# An antibody Fv against a Eubacteriales core-binding domain

The target was a core-binding (CB) domain-containing protein from Eubacteriales: MENFNIQLKSYIQFCQTQKCLDAKTICAYNIDISQFARHINCSELDDITSKHIESYIAHLHSSYKPKSAKRKIASLKAFFHYCEFKEIINKNPFDKVEIRFREPITLPKTISLQTLEIFFNYNL

The starting binder was an antibody Fv, numbered sequentially along each chain: VH: EVQLQQSGAELVKPGASVKLSCTASGFEITSAIIHWVKQRPEQGLEWIGRIEVIDGDTKYDPKFQGKATITADTSSNAAYLQLSSLTSEDTAVYFCARDLYEYDYWGQGTLVTVSS VL: DIVLTQSPASLAVSLGQRATISCRASESLYDGSNNYLHWYQQKPGQPPKLLIYRASKLASGIPTRFSGSGSRTDFTLTINPVEADDVATYYCQQSVNDLLAFGGGTKLEIK

Co-folded model of the target and the binder:
């Protein structure tokens, strides 16, 4: 996963310098994206498919509480959006993924505006 | 380098509680999943549970629900295992570990002896 | 809950010979990408030490005489050749889901 780790480092630097995100958010991104990288068995970012994403989402729901699973999915979606934006990848593996939660999404105080923006987001 | 330093041995009476510590050095505990593992004398390893420190997300083996409580404190860079209502069955060495098979860093273990 | 059954519970092997330890899981440890079965060595008074991760991958600093094989529910740790330093108890451990589990252990002795 050396190429994956290189692009993760670049993304973290981008978040620090261009988006000025807080340290906790950046720490969460690093944790969540690194966990994904270790889980999948792909050497290149372009080899990651929507099937890999769907399988990983199922893994997250079996492994974590809903709040944590939602955060991890949002972190990955933001990372792949960045990779697509920077033309590091040709096809975003989230493009054909339906994201379902066990219960309807409610917007309790535990979901930050930044997290919500990443999770739903496209154009803010 | 990366180390997990556990608190010293405990001699406690039945019915009491004990809180064991696991202090990280060489990394920020916030970035880790800390697991706790029990090993009774001359017995195998039993997974107790884990905490993903950044969100405080915990998971326990059903055998330890109500017995064990796992917490962490980022200001002290440490994770904790609290054991309640101690019995002789709780006499064991307790290990903390970072991310288990991912990073293979273990504390040295803490012996808890429950004796009247 | 996934149960891991190790066999044998103990074995004695002559120096220079092959040791084979089995771990059988009650459910598949394959998630579509990886087999999440790991092998640890534990010597008395020490914490466990990782030998093999994800069924067959050698951990950093571990000699090539340790190897892992198998998939889904049936896994094997092989030590060849056995050396005096290998006297220990060996555990398998699964992480395919969030309820991690260890096998019961296999004690290796030198004849």
């Amino acid at each position: 996963m050396e190429n994956f780790n290189i692009q993760l480092k670049s993304y973290i630097q981008f978040c620090q310098t261009q988006k000025c995100l807080d340290a906790k958010t950046i720490c969460a991104y690093n944790i969540d994206i690194s966990q994904f990288a270790r889980h999948i068995n792909c050497s290149e970012l372009d080899d990651i498919t929507s099937k890999h994403i769907e399988s990983y989402i199922a893994h997250l729901h079996s492994s974590y509480k809903p709040k944590s699973a939602k955060r991890k999915i949002a972190s990955l979606k933001a990372f792949f959006h960045y990779c697509e934006f920077k033309e590091i990848i040709n096809k975003n593996p989230f493009d054909k993924v339906e994201i379902r939660f066990r219960e309807p999404i409610t917007l309790p105080k535990t979901i930050s505006l930044q997290t919500l923006e990443i999770f739903f987001n496209y154009n803010l | 380098e990366v180390q997990l330093q556990q608190s010293g041995a405990e001699l406690v009476k039945p019915g009491a509680s004990v809180k064991l510590s696991c202090t990280a050095s060489g990394f920020e505990i916030t970035s880790a999943i800390i697991h706790w593992v029990k090993q009774r004398p001359e017995q195998g390893l039993e997974w107790i549970g884990r905490i993903e420190v950044i969100d405080g997300d915990t998971k326990y083996d059903p055998k330890f629900q109500g017995k064990a409580t796992i917490t962490a404190d980022t200001s002290s860079n440490a994770a904790y295992l609290q054991l309640s209502s101690l019995t002789s069955e709780d006499t064991a060495v307790y290990f903390c570990a970072r991310d288990l098979y991912e990073y293979d860093y273990w504390g040295q273990g803490t012996l808890v002896t429950v004796s009247s | 809950d996934i149960v891991l059954t190790q066999s044998p519970a103990s074995l004695a092997v002559s120096l220079g010979q092959r040791a084979t330890i089995s771990c059988r899981a009650s459910e598949s440890l394959y998630d579509g990408s990886n087999n999440y079965l790991h092998w640890y060595q534990q010597k008395p008074g020490q914490p466990p030490k990782l030998l093999i991760y994800r069924a067959s991958k050698l951990a950093s600093g571990i000699p090539t005489r340790f190897s892992g094989s198998g998939s889904r529910t049936d896994f094997t740790l092989t030590i060849n050749p056995v050396e005096a330093d290998d006297v220990a108890t060996y555990y398998c451990q699964q992480s395919v889901n969030d309820l991690l589990a260890f096998g019961g252990g296999t004690k290796l002795e030198i004849k």

The site was mostly helical. In the starting design, the heavy chain met the target's Cys27, Ala28 and Ile31, its basic Arg71 and Lys72, and the stretch from Ser63 to Ser68. The light chain lay mainly against the target's Arg38 and His39. All structures and outcomes here were computed, and none was tested by experiment.

## Heavy Ile54 to Phe

Under heavy Ile54 to Phe, predicted binding was worse than for the starting design. Isoleucine had rested against the target's Cys27, Ala28 and Ile31. The variant could not be placed reliably, so no new contacts explained the loss.

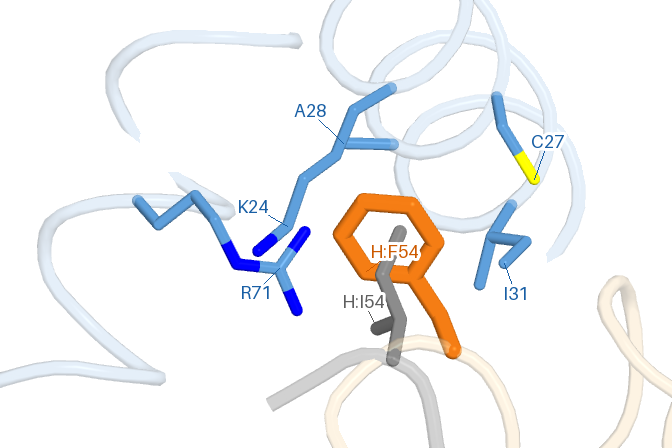
Heavy Ile54 to Phe near target Cys27, Ala28 and Ile31, with the old side chain gray, the new orange and target residues blue. Each close-up shows one of several predicted models, with close polar atoms joined by dashes; the discussion ignores those that don't recur across predictions.

## Light Tyr36 to Phe

Modeling light Tyr36 to Phe suggested better binding. Removing the hydroxyl ended hydrogen bonds to the target's His39, but the ring stayed against that residue, and light Asp31 gained a backbone hydrogen bond to target Ser55. Ring contact apparently mattered more here than the hydroxyl. This became the working design.

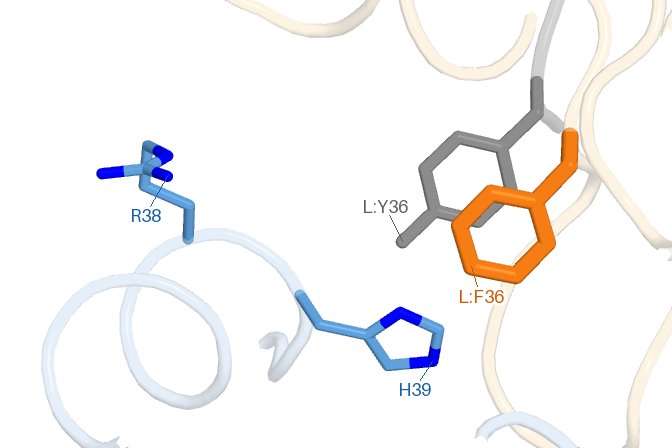
Light Tyr36 to Phe beside target Arg38 and His39.

## Heavy Arg50 to Leu

For the heavy Arg50 to Leu variant, predicted binding strength fell sharply. Arginine had hydrogen-bonded to the target's Ser63 backbone and leaned on its Tyr64. Leucine is shorter and has no side-chain donor, which may explain why no dependable pose emerged.

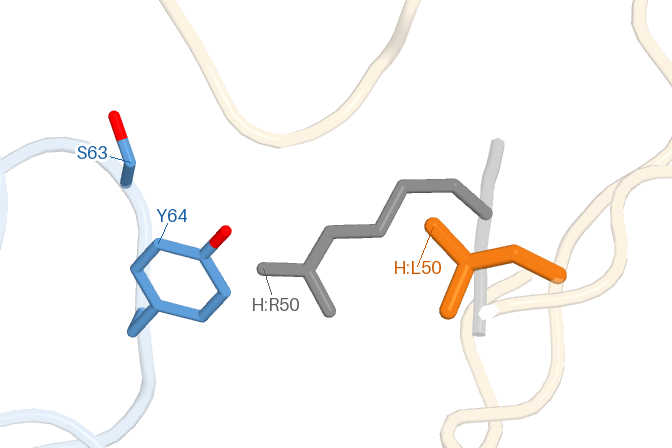
Heavy Arg50 to Leu beside target Ser63 and Tyr64.

## Heavy Ser31 to Tyr, Asp57 to Glu and Glu102 to Gly

Heavy Ser31 to Tyr, Asp57 to Glu and Glu102 to Gly were evaluated together, and the prediction was strongly unfavorable. Ser31 and Glu102 had only grazed the target, whereas Asp57 had hydrogen-bonded to its Lys65 backbone and Ser68. Lengthening that acid may have spoiled the fit, but the pose was uncertain and no mutation was isolated.

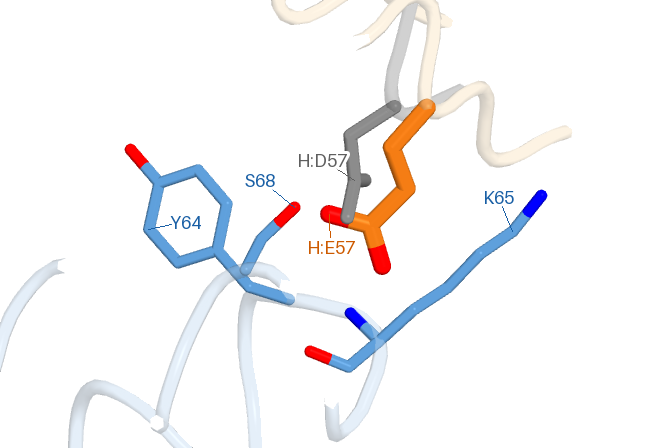
Heavy Asp57 to Glu, laid onto the earlier pose, with target Tyr64, Lys65 and Ser68.

## Heavy Ile54 to Leu

Under heavy Ile54 to Leu, binding was predicted to weaken. Leucine kept contact with the target's Ala28 and Ile31 but lost Cys27, and heavy Arg50 parted from target Tyr64. Since the two side chains are isomers, shape seemed to matter beyond hydrophobicity.

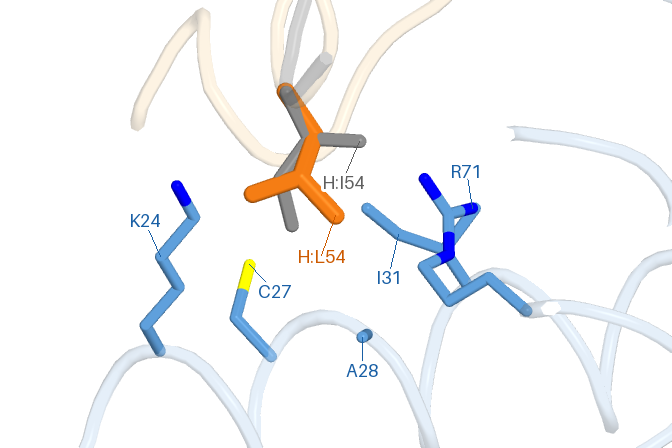
Heavy Ile54 to Leu near target Cys27, Ala28 and Ile31.

## Heavy Asp57 to Tyr and Thr58 to Arg

Scoring heavy Asp57 to Tyr with Thr58 to Arg suggested much poorer binding, and the complex had no convincing model. Tyrosine replaced the small, hydrogen-bonded acid, while arginine put positive charge where threonine had brushed the target's Lys65. Either could have been responsible.

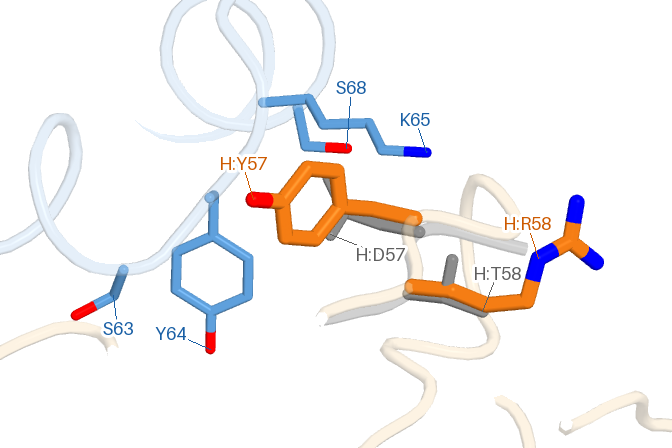
Heavy Asp57 to Tyr and Thr58 to Arg, laid onto the earlier pose, with target Tyr64, Lys65 and Ser68.

## Light Asp98 to Pro

For the light Asp98 to Pro variant, computed binding strength grew. Both residues lay against the target's Ser62 and Ser63, so the contacts did not explain the gain. Proline may have stiffened the loop or removed a charge that lacked a partner. It joined the working design.

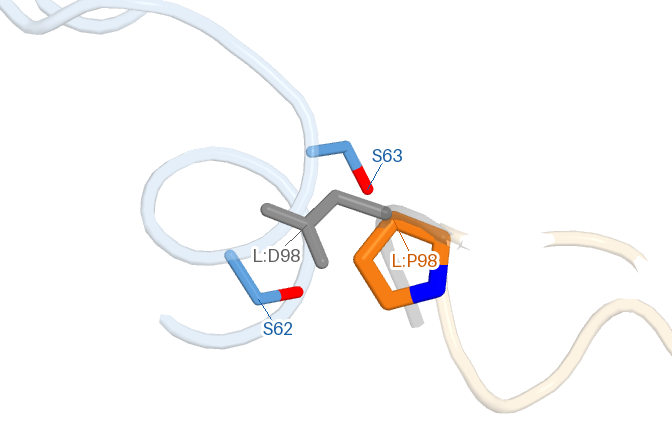
Light Asp98 to Pro beside target Ser62 and Ser63.

## Heavy Thr30 to Glu, heavy Ile54 to Phe and light Ser33 to Gly

Heavy Thr30 to Glu, heavy Ile54 to Phe and light Ser33 to Gly together drew a favorable prediction. Glu30 replaced glancing contacts with a salt bridge to the target's Lys24. Phe54 covered the patch isoleucine had occupied and also reached target Lys24 and Arg71. Light Gly33 and its neighbor Gly32 formed backbone hydrogen bonds to target Asn41, perhaps helped by glycine's flexibility, while heavy Glu52 left target Tyr64.

All three were carried forward, though none could be credited separately. Phe54 had fared worse alone in the starting design, so its value may have depended on context.

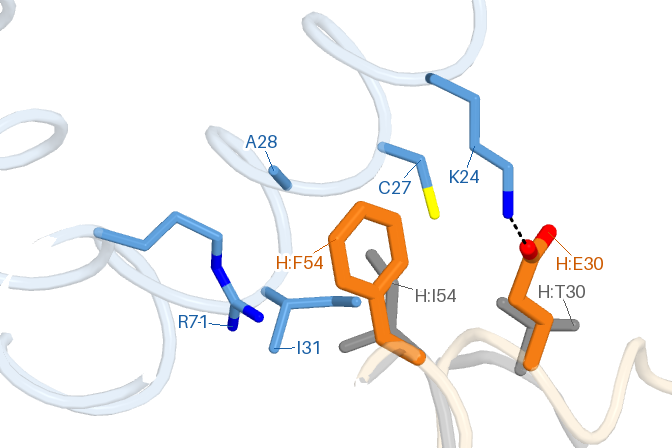
Heavy Ile54 to Phe and Thr30 to Glu with target Lys24, Cys27, Ala28, Ile31 and Arg71.

## Heavy Asp55 to Trp and Glu102 to Trp

Under heavy Asp55 to Trp and Glu102 to Trp, predicted binding was essentially unaffected. The acids' salt bridges to the target's Arg71 and Arg38 disappeared, as did a hydrogen bond to its Ser68. Trp55 instead lay against target Ala28 and Arg71, and heavy Asp99 took over the bridge to Arg38, which Trp102 scarcely reached. Gains and losses seemed to cancel, and the working design stood.

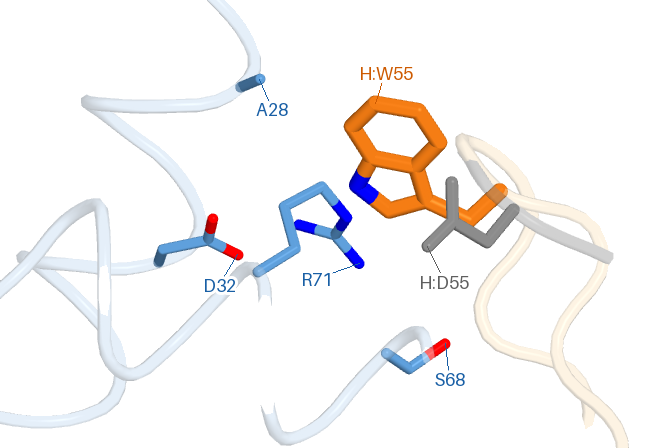
Heavy Asp55 to Trp among target Ala28, Asp32, Ser68 and Arg71.

## Heavy Ser31 to Asp and Tyr103 to Asp

Modeling heavy Ser31 to Asp with Tyr103 to Asp suggested poorer binding. Serine had sat against the target's Ile31, which aspartate only skimmed, and position 103 lost its faint contact with target Arg38. Neither acid found a salt bridge, so the cost may have come from unpaired charge near a nonpolar surface.

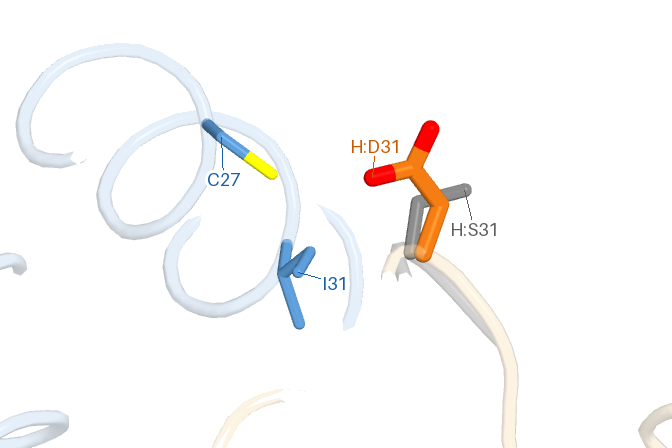
Heavy Ser31 to Asp beside target Cys27 and Ile31.

## Heavy Glu30 to Tyr, heavy Arg50 to Tyr and light Asp31 to Tyr

For the variant with heavy Glu30, heavy Arg50 and light Asp31 each changed to Tyr, expected binding strength shrank greatly. The original residues had made polar contacts across the target: a salt bridge to Lys24 and hydrogen bonds to Ser63, His39 and Ser55. With three bulky rings in their place, the pose was unresolved and the loss could not be apportioned.

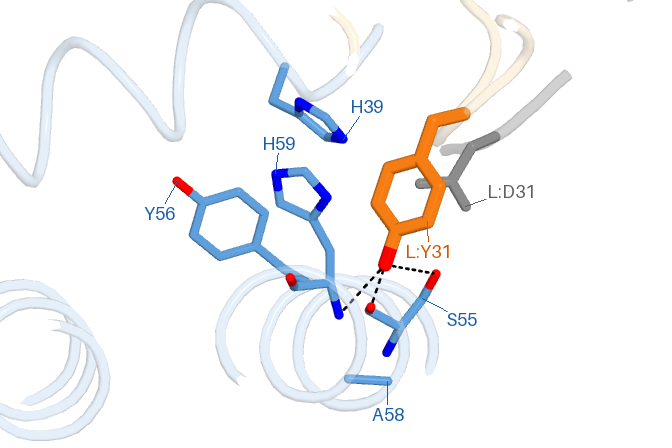
Light Asp31 to Tyr near target His39, Ser55 and His59.

## Heavy Glu30 to Thr, heavy Phe54 to Ile and light Phe36 to Tyr

Heavy Glu30 to Thr, heavy Phe54 to Ile and light Phe36 to Tyr restored three starting residues, and the computed verdict was unfavorable. The salt bridge to the target's Lys24 and the ring contact with its Arg71 vanished. Tyr36 regained hydrogen bonds to target His39, but light Asp31 lost its own, and light Gly32 let go of target Asn41. This supported the three displaced residues as a group.

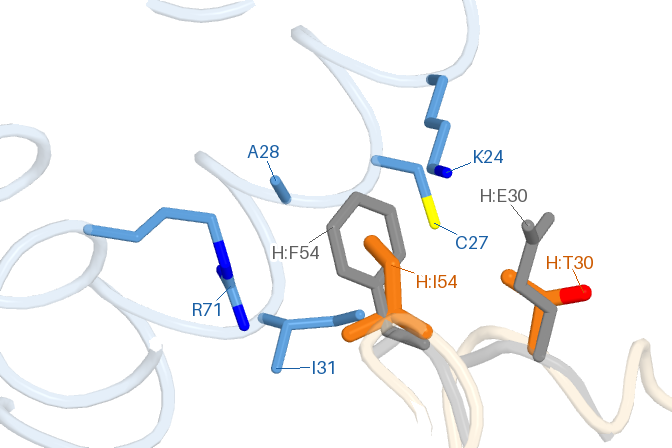
Heavy Phe54 to Ile and Glu30 to Thr with target Lys24, Cys27, Ile31 and Arg71.

## Heavy Ile33 to Leu and light Gly32 to Ser

Under heavy Ile33 to Leu and light Gly32 to Ser, predicted binding was better. Leucine, like isoleucine, only brushed the target's Gln35 and Tyr64. Serine preserved the backbone hydrogen bond to target Asn41 and added contact with Ile40 beside it, a plausible but unisolated source of the gain. Both entered the working design.

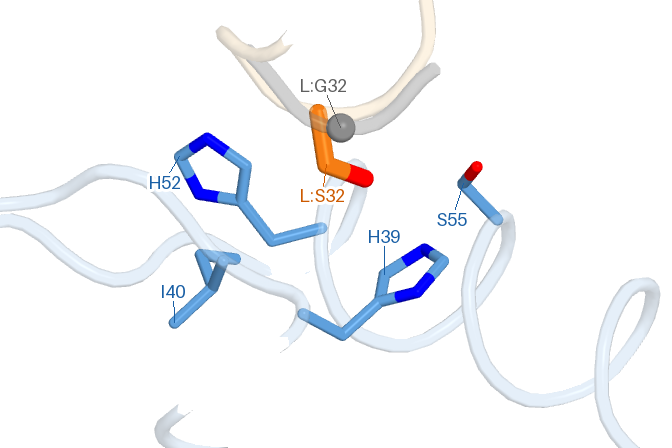
Light Gly32 to Ser near target His39, Ile40 and Ser55.

## Heavy Arg50 to Ile, light Gly33 to Glu and light Asn34 to Gly

Scoring heavy Arg50 to Ile, light Gly33 to Glu and light Asn34 to Gly suggested far poorer binding. Glu33 reached the target's His39, Ile40 and Asn41, but positions 50 and 34 lost their hydrogen bonds to its Ser63 and His39 backbones. The binder shifted, and heavy Asp57 came away from target Tyr64 and Lys65. The result fitted an anchoring role for Arg50, although the light mutations may have contributed.

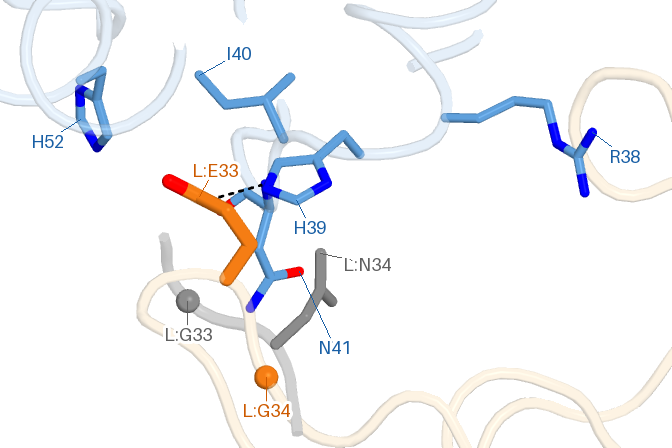
Light Gly33 to Glu and Asn34 to Gly near target His39, Ile40 and Asn41.

## Heavy Asp104 to Gly

For the heavy Asp104 to Gly variant, modeled binding strength persisted. Neither residue made lasting contact with the target, which probably explained the indifference. The mutation was not kept.

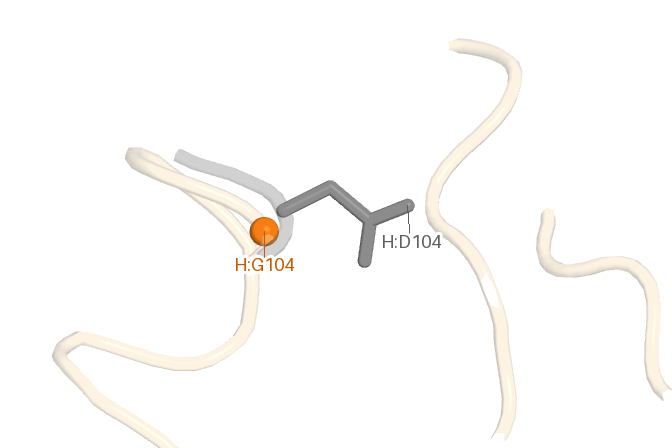
Heavy Asp104 to Gly, with no target residue close enough to draw.

## Heavy Tyr103 to Phe

Heavy Tyr103 to Phe was evaluated, and the prediction was neutral. Neither ring engaged the target consistently. Heavy Leu100 gained a backbone hydrogen bond to target Arg38 without evident benefit, and tyrosine was retained.

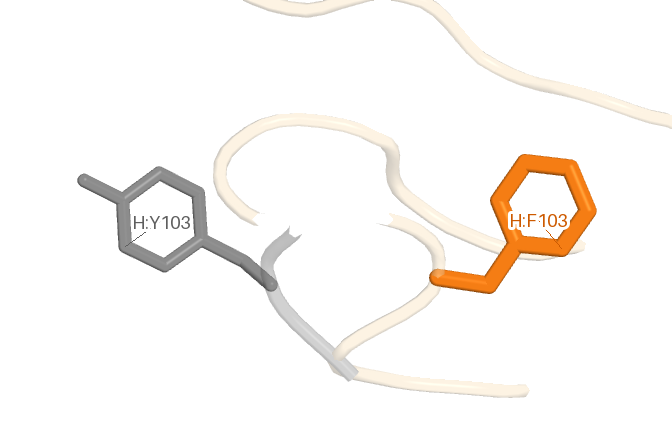
Heavy Tyr103 to Phe, with the old binder laid onto the new pose and no target residue close enough to draw.

## Heavy Asp104 to Gly and light Ala59 to Gln

Under heavy Asp104 to Gly with light Ala59 to Gln, predicted binding was about the same. Both positions lacked stable target contacts before and after, and the working design was unchanged.

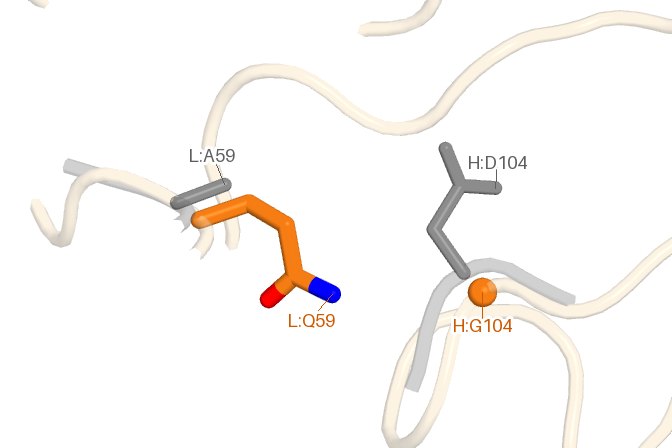
Heavy Asp104 to Gly and light Ala59 to Gln, with no target residue close enough to draw.

## The final design and the target's preferences

The best design carried heavy Glu30, Leu33 and Phe54 with light Ser32, Gly33, Phe36 and Pro98. It had a confidently modeled interface and was predicted to bind far better than the start.

Its sequence was: VH: EVQLQQSGAELVKPGASVKLSCTASGFEIESALIHWVKQRPEQGLEWIGRIEVFDGDTKYDPKFQGKATITADTSSNAAYLQLSSLTSEDTAVYFCARDLYEYDYWGQGTLVTVSS VL: DIVLTQSPASLAVSLGQRATISCRASESLYDSGNNFLHWYQQKPGQPPKLLIYRASKLASGIPTRFSGSGSRTDFTLTINPVEADDVATYYCQQSVNPLLAFGGGTKLEIK

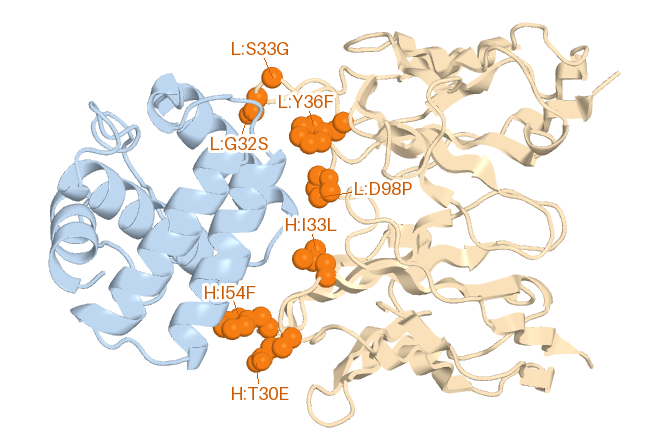
The final complex, with the target pale blue, the binder pale orange and side chains differing from the start as orange spheres.

On the heavy chain, the predictions favored Arg50 and Asp57, a long donor and a short acid that gripped the target from Ser63 to Ser68. Every design replacing either fared far worse, although only Arg50 was changed alone. Heavy Glu52, never varied, paired with target Arg71 and Lys72. The target's Cys27, Ala28 and Ile31 patch suited a well-fitted hydrophobe at heavy 54, with Phe favored only in a combination that included Glu30 opposite target Lys24.

On the light chain, the predictions favored Phe36 against the target's His39, Pro98 against its Ser62 and Ser63, and small residues at 32 and 33 whose backbones reached its Asn41. Light Asp31 and Asn34 supplied further hydrogen bonds to target His39.

The models argued against Leu at heavy 54 and, less directly, against unpaired acids or bulky rings in place of hydrogen-bonding anchors. Mutations away from the interface brought no predicted gain.